Interviewer: The target is a 14-3-3 domain-containing protein from Pentapetalae, and the binder is a 91-residue minibinder.

Target: MATSSPREDNVYLAKLAEQAERYEEMVKFMETVVSAVPSSDELSVEERNLLSVAYKNVIGARRATSPSSVSTGPRSRLSCPRFAPES

Starting design: SEEEEEEEEEEEDAALQARADKYMIRFLRIVIEMDEGKLSSEEARRRAIKVLKFLIRFYEKAAEGAEDDPEAKEIYEEALEIAREYLEELQ

Predicted complex (target, then binder):
């Protein structure tokens, strides 16, 4: 039986923030996810991918180029279709 | 704060990975707070440089350890390229 945890809730919120292109909020949600992980545990692949997306887009916004206006989409999705069917 | 913060290493590789994730979050918060004016430029720059150098060293090791996984290695090398370019801008 699946039960929602604060960690899972914030993963979902991070995905919504990505769709809204609110990458600063995405970082806030991912901070909550990381803080919930015990020090001897690790992020899942999905969670790490979301963090990577936030990283690339926050830094991309500070570099001269718009992060999402091109047809190729976010660079974080290079040939990793297994992680999510799509959000 | 120096007990469990940025310099606390490294008892095991799994713990080092978890710390790298925390450092990435800290780095992103510093960048965002600098942009929002909540942190002085000079202090934020020094903190960002310190954290970014740690991340670069971590991802260099990760890329070396991922020789059997070219897809992962490419991801690490891309993150390194972005990090090194940003470091040059901060310095």
């Amino acid at each position: 039986m699946a039960t929602s945890s604060p960690r899972e809730d914030n993963v979902y919120l991070a995905k919504l923030a990505e769709q809204a292109e609110r990458y600063e909020e995405m970082v806030k949600f991912m901070e909550t996810v990381v803080s919930a992980v015990p020090s001897s545990d690790e992020l899942s692949v999905e969670e790490r991918n979301l963090l990577s997306v936030a990283y690339k887009n926050v830094i991309g916004a500070r570099r001269a180029t718009s992060p999402s206006s091109v047809s190729t989409g976010p660079r974080s999705r290079l040939s990793c279709p297994r992680f999510a069917p799509e959000s | 704060s120096e007990e469990e913060e940025e310099e606390e290493e490294e008892e095991e590789d799994a713990a080092l990975q978890a710390r790298a994730d925390k450092y990435m979050i800290r780095f992103l918060r510093i960048v965002i707070e600098m942009d929002e004016g909540k942190l002085s430029s000079e202090e934020a720059r020094r903190r960002a440089i310190k954290v970014l150098k740690f991340l670069i060293r971590f991802y260099e090791k990760a890329a070396e350890g991922a020789e059997d996984d070219p897809e992962a290695k490419e991801i690490y090398e891309e993150a390194l390229e972005i990090a090194r370019e940003y470091l040059e801008e901060l310095q």

How does it sit?

Designer: Every structure and binding change here is a computer prediction, with no lab measurement behind it. The binder's first helix lays Met24, Ile25, Phe27, Leu28, Val31 and Ile32 across a largely hydrophobic target surface that includes Val27, Leu51, Tyr55 and Ile59. Its third helix meets target Tyr55 and Ile59 too, with salt bridges around the edges.

Interviewer: The first mutant has phenylalanine in place of binder Ile32, arginine in place of Ser41 and glutamate in place of Tyr86. Ile32 touches target Glu24, Val27 and Val58, and Tyr86 touches Arg62. Is it an upgrade?

Designer: No, it's a predicted downgrade. Phe32 keeps those partners and Glu86 pairs with target Arg63, so the contacts don't explain it.

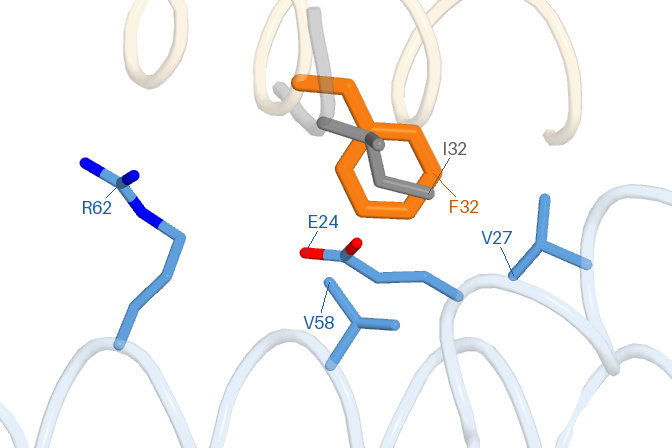
Phenylalanine in place of Ile32 near target Glu24, Val27, Val58 and Arg62, with old side chains gray, new ones orange and the target blue. Each close-up shows one of several predicted models, with close polar atoms joined by dashes; a bond that most other predictions lack is treated as absent in the text.

Interviewer: Now isoleucine in place of Met24, threonine in place of Ile32, alanine in place of Glu78 and glycine in place of Ala79. Glu78 pairs with target Lys56. Harmful or helpful?

Designer: Harmful, the prediction says. That salt bridge goes, and the smaller, polar Thr32 loses the target's valines; either could contribute.

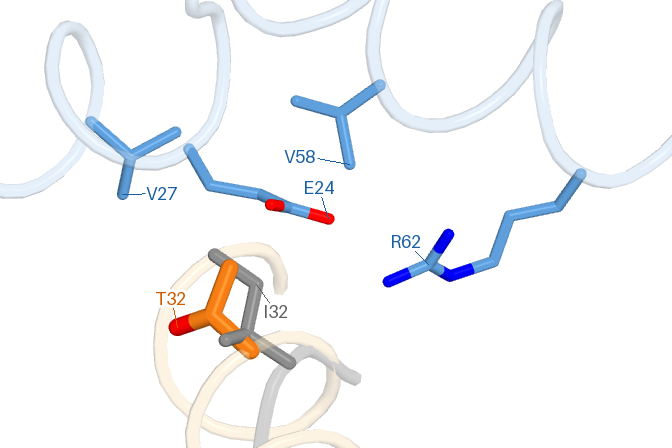
Threonine in place of Ile32 near target Glu24, Val27, Val58 and Arg62.

Interviewer: Take tyrosine in place of Met24, arginine in place of Glu78 and valine in place of Ile82. Met24 and Ile82 both touch target Tyr55. Improvement or liability?

Designer: A large predicted liability. The binder shifts, Val82 loses target Tyr55, and Arg78, being positive, cannot pair with target Lys56.

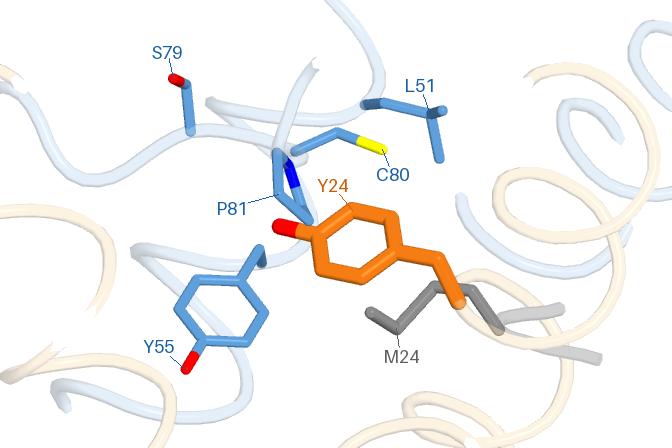
Tyrosine in place of Met24 near target Leu51, Tyr55 and Cys80.

Interviewer: Next come arginine in place of Ala14, aspartate in place of Ala15, valine in place of Ile25 and asparagine in place of Ala83. Ile25 lies against target Met30, Glu31, Val34 and Leu51. An upgrade?

Designer: No, a steep computed downgrade. The shorter Val25 misses target Met30, and a shifted pose puts binder Asp35 near target Glu24, where repulsion may hurt.

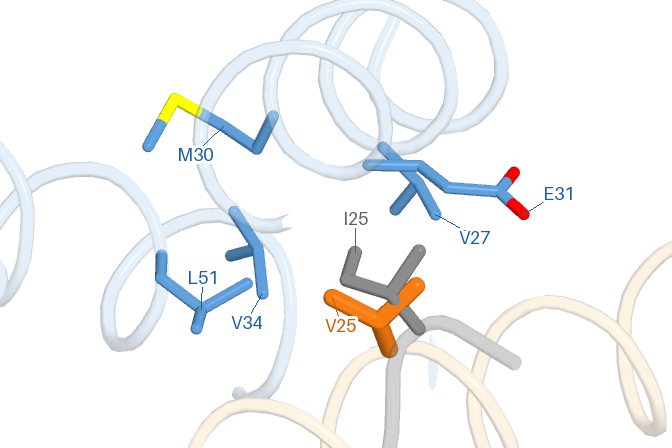
Valine in place of Ile25 near target Met30, Glu31, Val34 and Leu51.

Interviewer: Consider serine in place of Asp21, glutamine in place of Val31, leucine in place of Glu71 and arginine in place of Glu89. Asp21 pairs with target Arg48, while Val31 touches Ile59 and Arg62. Helpful or harmful?

Designer: Very harmful, apparently: no reliable binding arrangement is predicted. Removing a paired charge and making a packing residue polar are plausible causes.

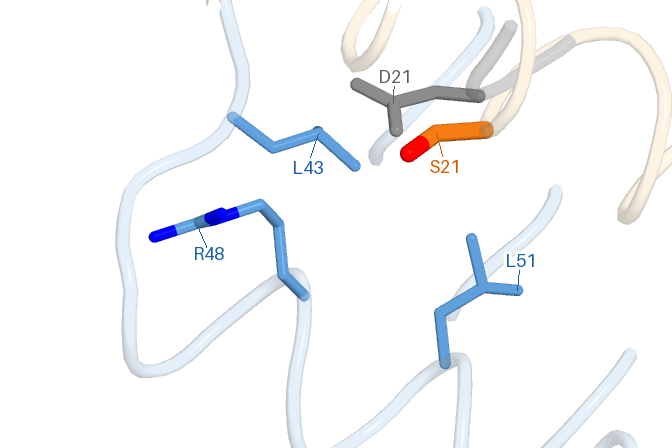
Serine in place of Asp21 near target Leu43, Arg48 and Leu51.

Interviewer: Does lysine in place of Glu71, which has no lasting target contact, improve binding?

Designer: It's predicted to be neutral. Lysine finds no partner either, presumably why the reversed charge matters little.

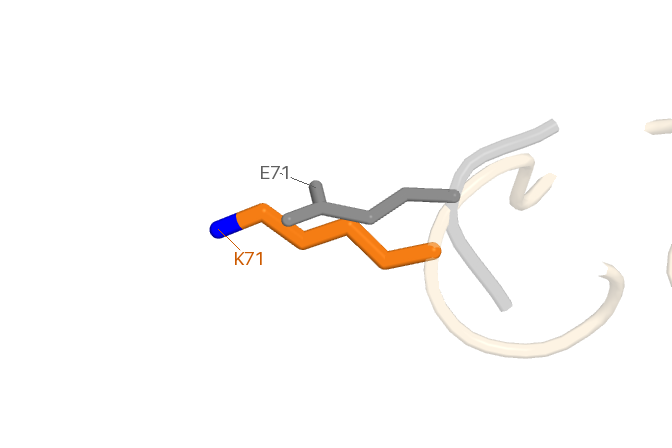
Lysine in place of Glu71, with the old binder overlaid on the new pose and no target residue near enough to draw.

Interviewer: This mutant has glutamate in place of Asp21, threonine in place of Arg29, isoleucine in place of Val31 and tyrosine in place of Ile82. Arg29 pairs with target Glu31. Does it beat the parent?

Designer: No, it's a modelled downgrade. Glu21 adds target Leu51, but the bridge to Glu31 disappears, Ile31 loses target Ile59 and Tyr82 loses target Tyr55. Those losses may outweigh the gain.

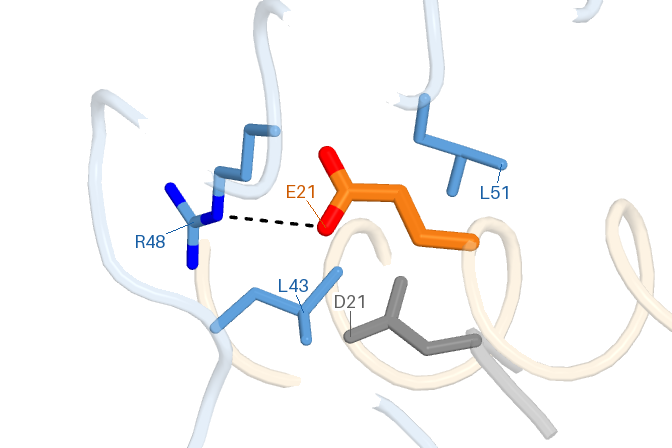
Glutamate in place of Asp21 near target Leu43, Arg48 and Leu51.

Interviewer: Is phenylalanine in place of Ile32, beside the target's valines, harmful or helpful by itself?

Designer: Harmful, by prediction. The ring adds target Arg62, but binder Gln17 loses target Arg48. Perhaps the bulk disturbs how the helix sits.

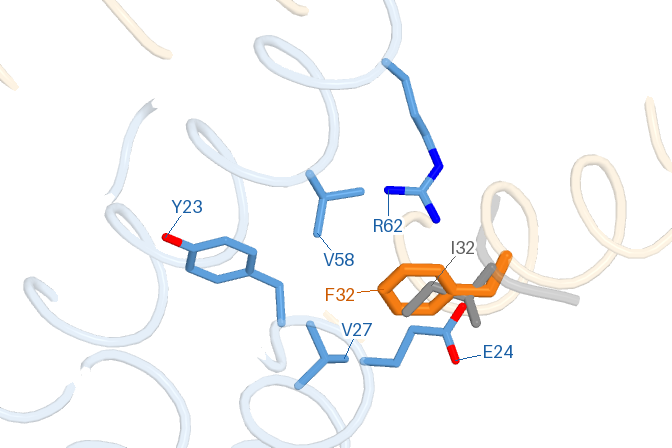
Phenylalanine in place of Ile32 near target Tyr23, Glu24, Val27, Val58 and Arg62.

Interviewer: Now arginine in place of Gln17, phenylalanine in place of Met34 and arginine in place of Ser41. Only Gln17 has a steady partner, target Arg48. Improvement or liability?

Designer: It improves predicted binding and becomes the parent. The pose shifts, and Arg17 pairs with target Glu42, despite nearby Arg48. Phe34 and Arg41 meet target Phe83, and Arg41 hydrogen-bonds to the target's Ala84 backbone. The wider interface probably helps, though no substitution can be singled out.

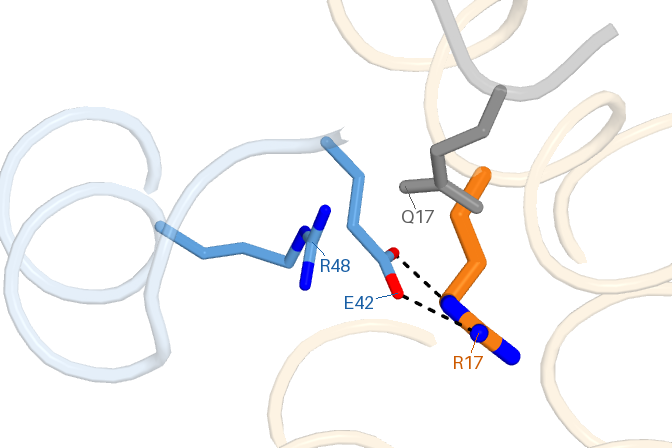
Arginine in place of Gln17 near target Glu42 and Arg48, with the old binder overlaid on the new pose.

Interviewer: Try arginine in place of Ala44, phenylalanine in place of Ile82 and tyrosine in place of Leu90. Ala44 and Leu90 now touch target Phe83. An upgrade?

Designer: No, a computed downgrade. Phe82 gains target Ile59, but the binder moves and its packing around target Phe83 unravels, the likelier influence.

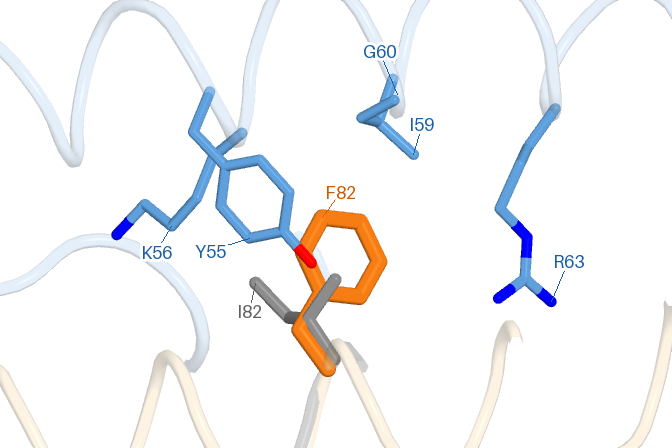
Phenylalanine in place of Ile82 near target Tyr55, Lys56, Ile59 and Arg63, with the old binder overlaid on the new pose.

Interviewer: Then histidine in place of Arg17, asparagine in place of Ile25, isoleucine in place of Leu28 and lysine in place of Ile32. Leu28 sits among target Val27, Tyr55, Val58 and Ile59. Harmful or helpful?

Designer: Severely harmful in the prediction, which offers no trustworthy pose. Polar Asn25 and charged Lys32 probably suit this greasy surface poorly.

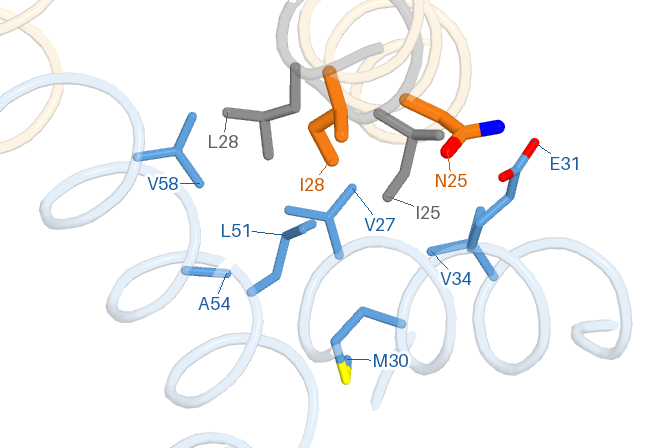
Isoleucine in place of Leu28 and asparagine in place of Ile25 near target Val27, Met30, Leu51 and Val58, overlaid on the parent's pose.

Interviewer: Next, glutamine in place of Arg41, tryptophan in place of Tyr76, leucine in place of Glu78 and methionine in place of Ile82. Tyr76 hydrogen-bonds to target Arg48, and Glu78 still pairs with Lys56. Improvement or liability?

Designer: A major predicted liability, leaving the binder's placement uncertain. Giving up the tyrosine hydroxyl and the glutamate charge together may be responsible.

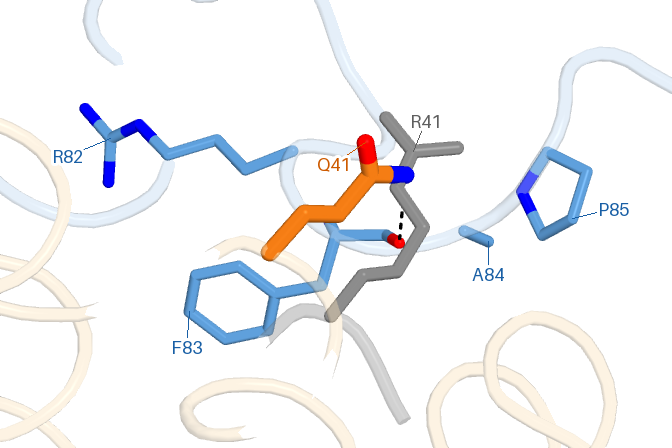
Glutamine in place of Arg41 near target Arg82, Phe83, Ala84 and Pro85.

Interviewer: Take phenylalanine in place of Val31, glycine in place of Ala79, histidine in place of Tyr86 and isoleucine in place of Glu89. Val31 touches target Ile59 and Phe83, and Ala79 meets Tyr55. An upgrade?

Designer: No, a large modelled downgrade. Phe31 adds target Val58, but Gly79 only grazes target Tyr55, losing a backbone hydrogen bond. Glycine's flexibility may also loosen the helix.

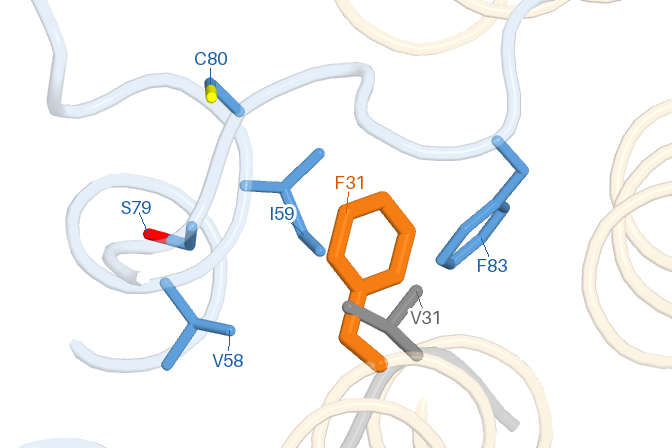
Phenylalanine in place of Val31 near target Val58, Ile59 and Phe83.

Interviewer: What about arginine in place of Leu28, glutamate in place of Arg29 and alanine in place of Arg45? Leu28 is in the hydrophobic patch, and Arg29 pairs with target Glu31. Helpful or harmful?

Designer: Very harmful, apparently, with no dependable complex predicted. Burying a charge and facing target Glu31 with another acid could both be costly.

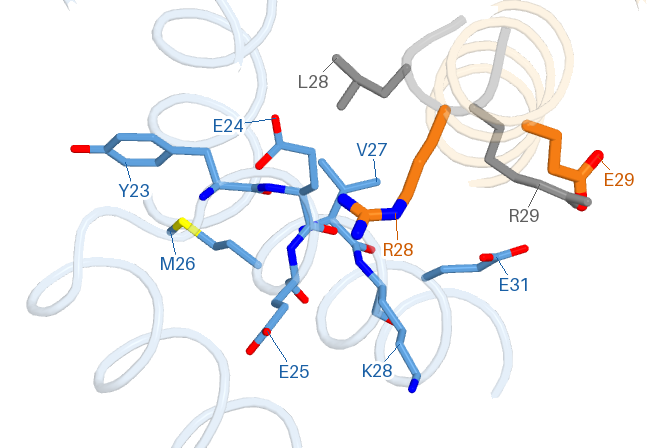
Arginine in place of Leu28 and glutamate in place of Arg29 near target Glu24, Val27, Lys28 and Glu31, overlaid on the parent's pose.

Interviewer: Is arginine in place of Lys22, which brushes target Val34, an improvement or a liability?

Designer: Neither; predicted binding is about level. Arginine keeps the charge and the glancing contact.

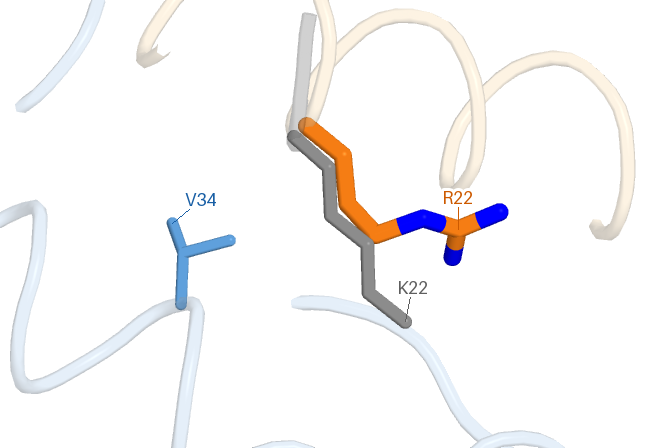
Arginine in place of Lys22 near target Val34.

Interviewer: And glutamate in place of Asp21, alone? Asp21 now touches target Leu43 and Leu51 and pairs with Arg48. An upgrade?

Designer: Yes, a predicted upgrade, and the new parent. Glu21 keeps both leucines yet loses the salt bridge, while binder Arg41 gains a hydrogen bond to the target's Arg82 backbone. The local contacts don't explain the gain.

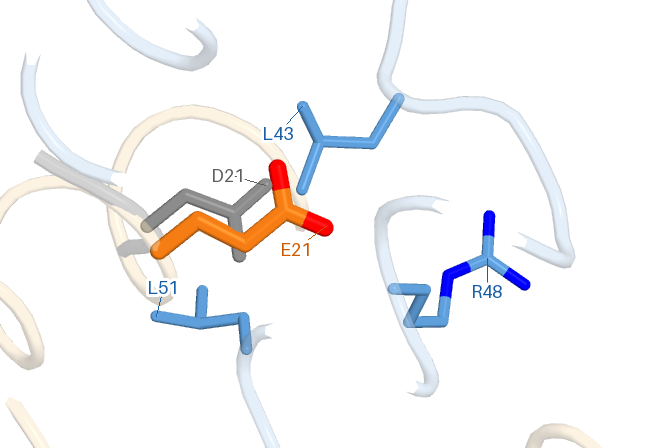
Glutamate in place of Asp21 near target Leu43, Arg48 and Leu51.

Interviewer: Now leucine in place of Val31, phenylalanine in place of Ile32, threonine in place of Ile82 and glutamate in place of Tyr86. Ile82 touches target Tyr55, Lys56 and Ile59, and Tyr86 touches Ile59, Pro81 and Phe83. Harmful or helpful?

Designer: Harmful, as computed. Glu86 pairs with target Arg63, but in a shifted pose both Thr82 and Leu28 lose target Ile59. That thinner packing may matter, and Phe32 already fares worse alone.

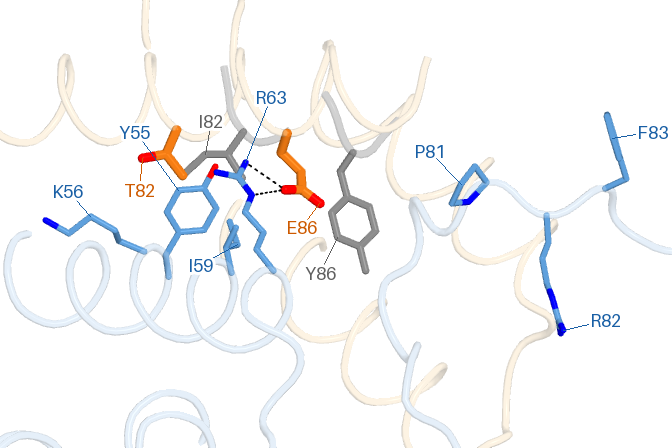
Glutamate in place of Tyr86 and threonine in place of Ile82 near target Tyr55, Lys56, Ile59 and Arg63.

Interviewer: Consider leucine in place of Ala18, leucine in place of Ile25, glutamate in place of Tyr86 and aspartate in place of Glu89. Ala18 has no steady partner, Ile25 touches target Glu31, Val34 and Leu51, and Glu89 touches Pro81. Improvement or liability?

Designer: It improves predicted binding and is kept. Leu18 reaches target Val37, Leu25 adds target Met30, and Glu86 and Asp89 both pair with target Arg63. The pose shifts, with binder Phe34 trading target Phe83 for Leu78. Fuller packing and matched charges may share the credit.

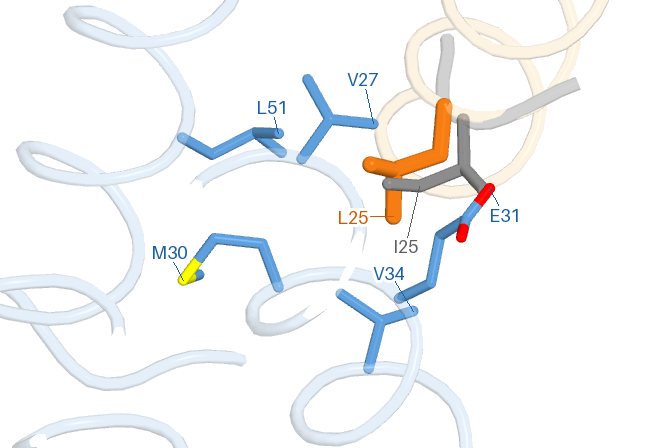
Leucine in place of Ile25 near target Met30, Glu31, Val34 and Leu51.

Interviewer: Which design comes out best?

Designer: That last mutant, predicted to bind far better than the start, with a confidently modelled interface. Its substitutions leave Arg17, Leu18, Glu21, Leu25, Phe34, Arg41, Glu86 and Asp89.

Final design: SEEEEEEEEEEEDAALRLRAEKYMLRFLRIVIEFDEGKLSREEARRRAIKVLKFLIRFYEKAAEGAEDDPEAKEIYEEALEIAREELEDLQ

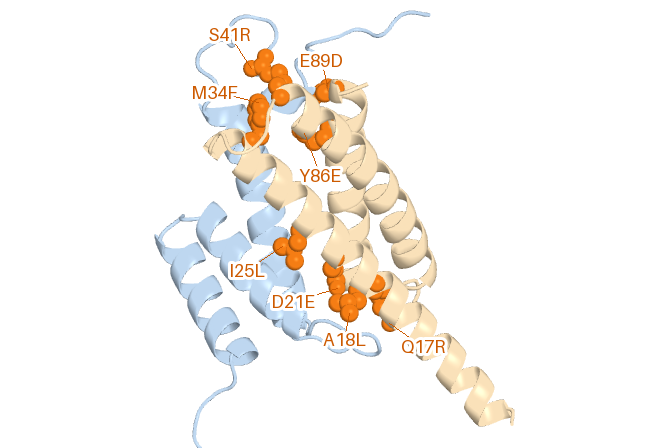
The final complex, with the target pale blue, the binder pale orange and side chains that differ from the start as orange spheres.

Interviewer: So what does this target want?

Designer: The predictions favor a hydrophobic core of binder Met24, Leu25, Phe27, Leu28, Val31, Ile32, Ala79 and Ile82, covering the target surface around Val27, Leu51, Tyr55 and Ile59. Leu18 and Phe34 extend it toward target Val37 and Leu78.

Around that core, they favor complementary charges. Binder Arg17 and Arg29 face target Glu42 and Glu31. Binder Glu21 pairs with target Arg48 again in the final model, Asp35 with Arg62 and Arg77, Glu78 with Lys56, and both Glu86 and Asp89 with Arg63.

They disfavor phenylalanine at binder position 32. Mutants that put polar residues in the core, glycine at 79 or a non-acidic residue at 78 also fare worse, though those substitutions always come with others, so their individual costs remain uncertain.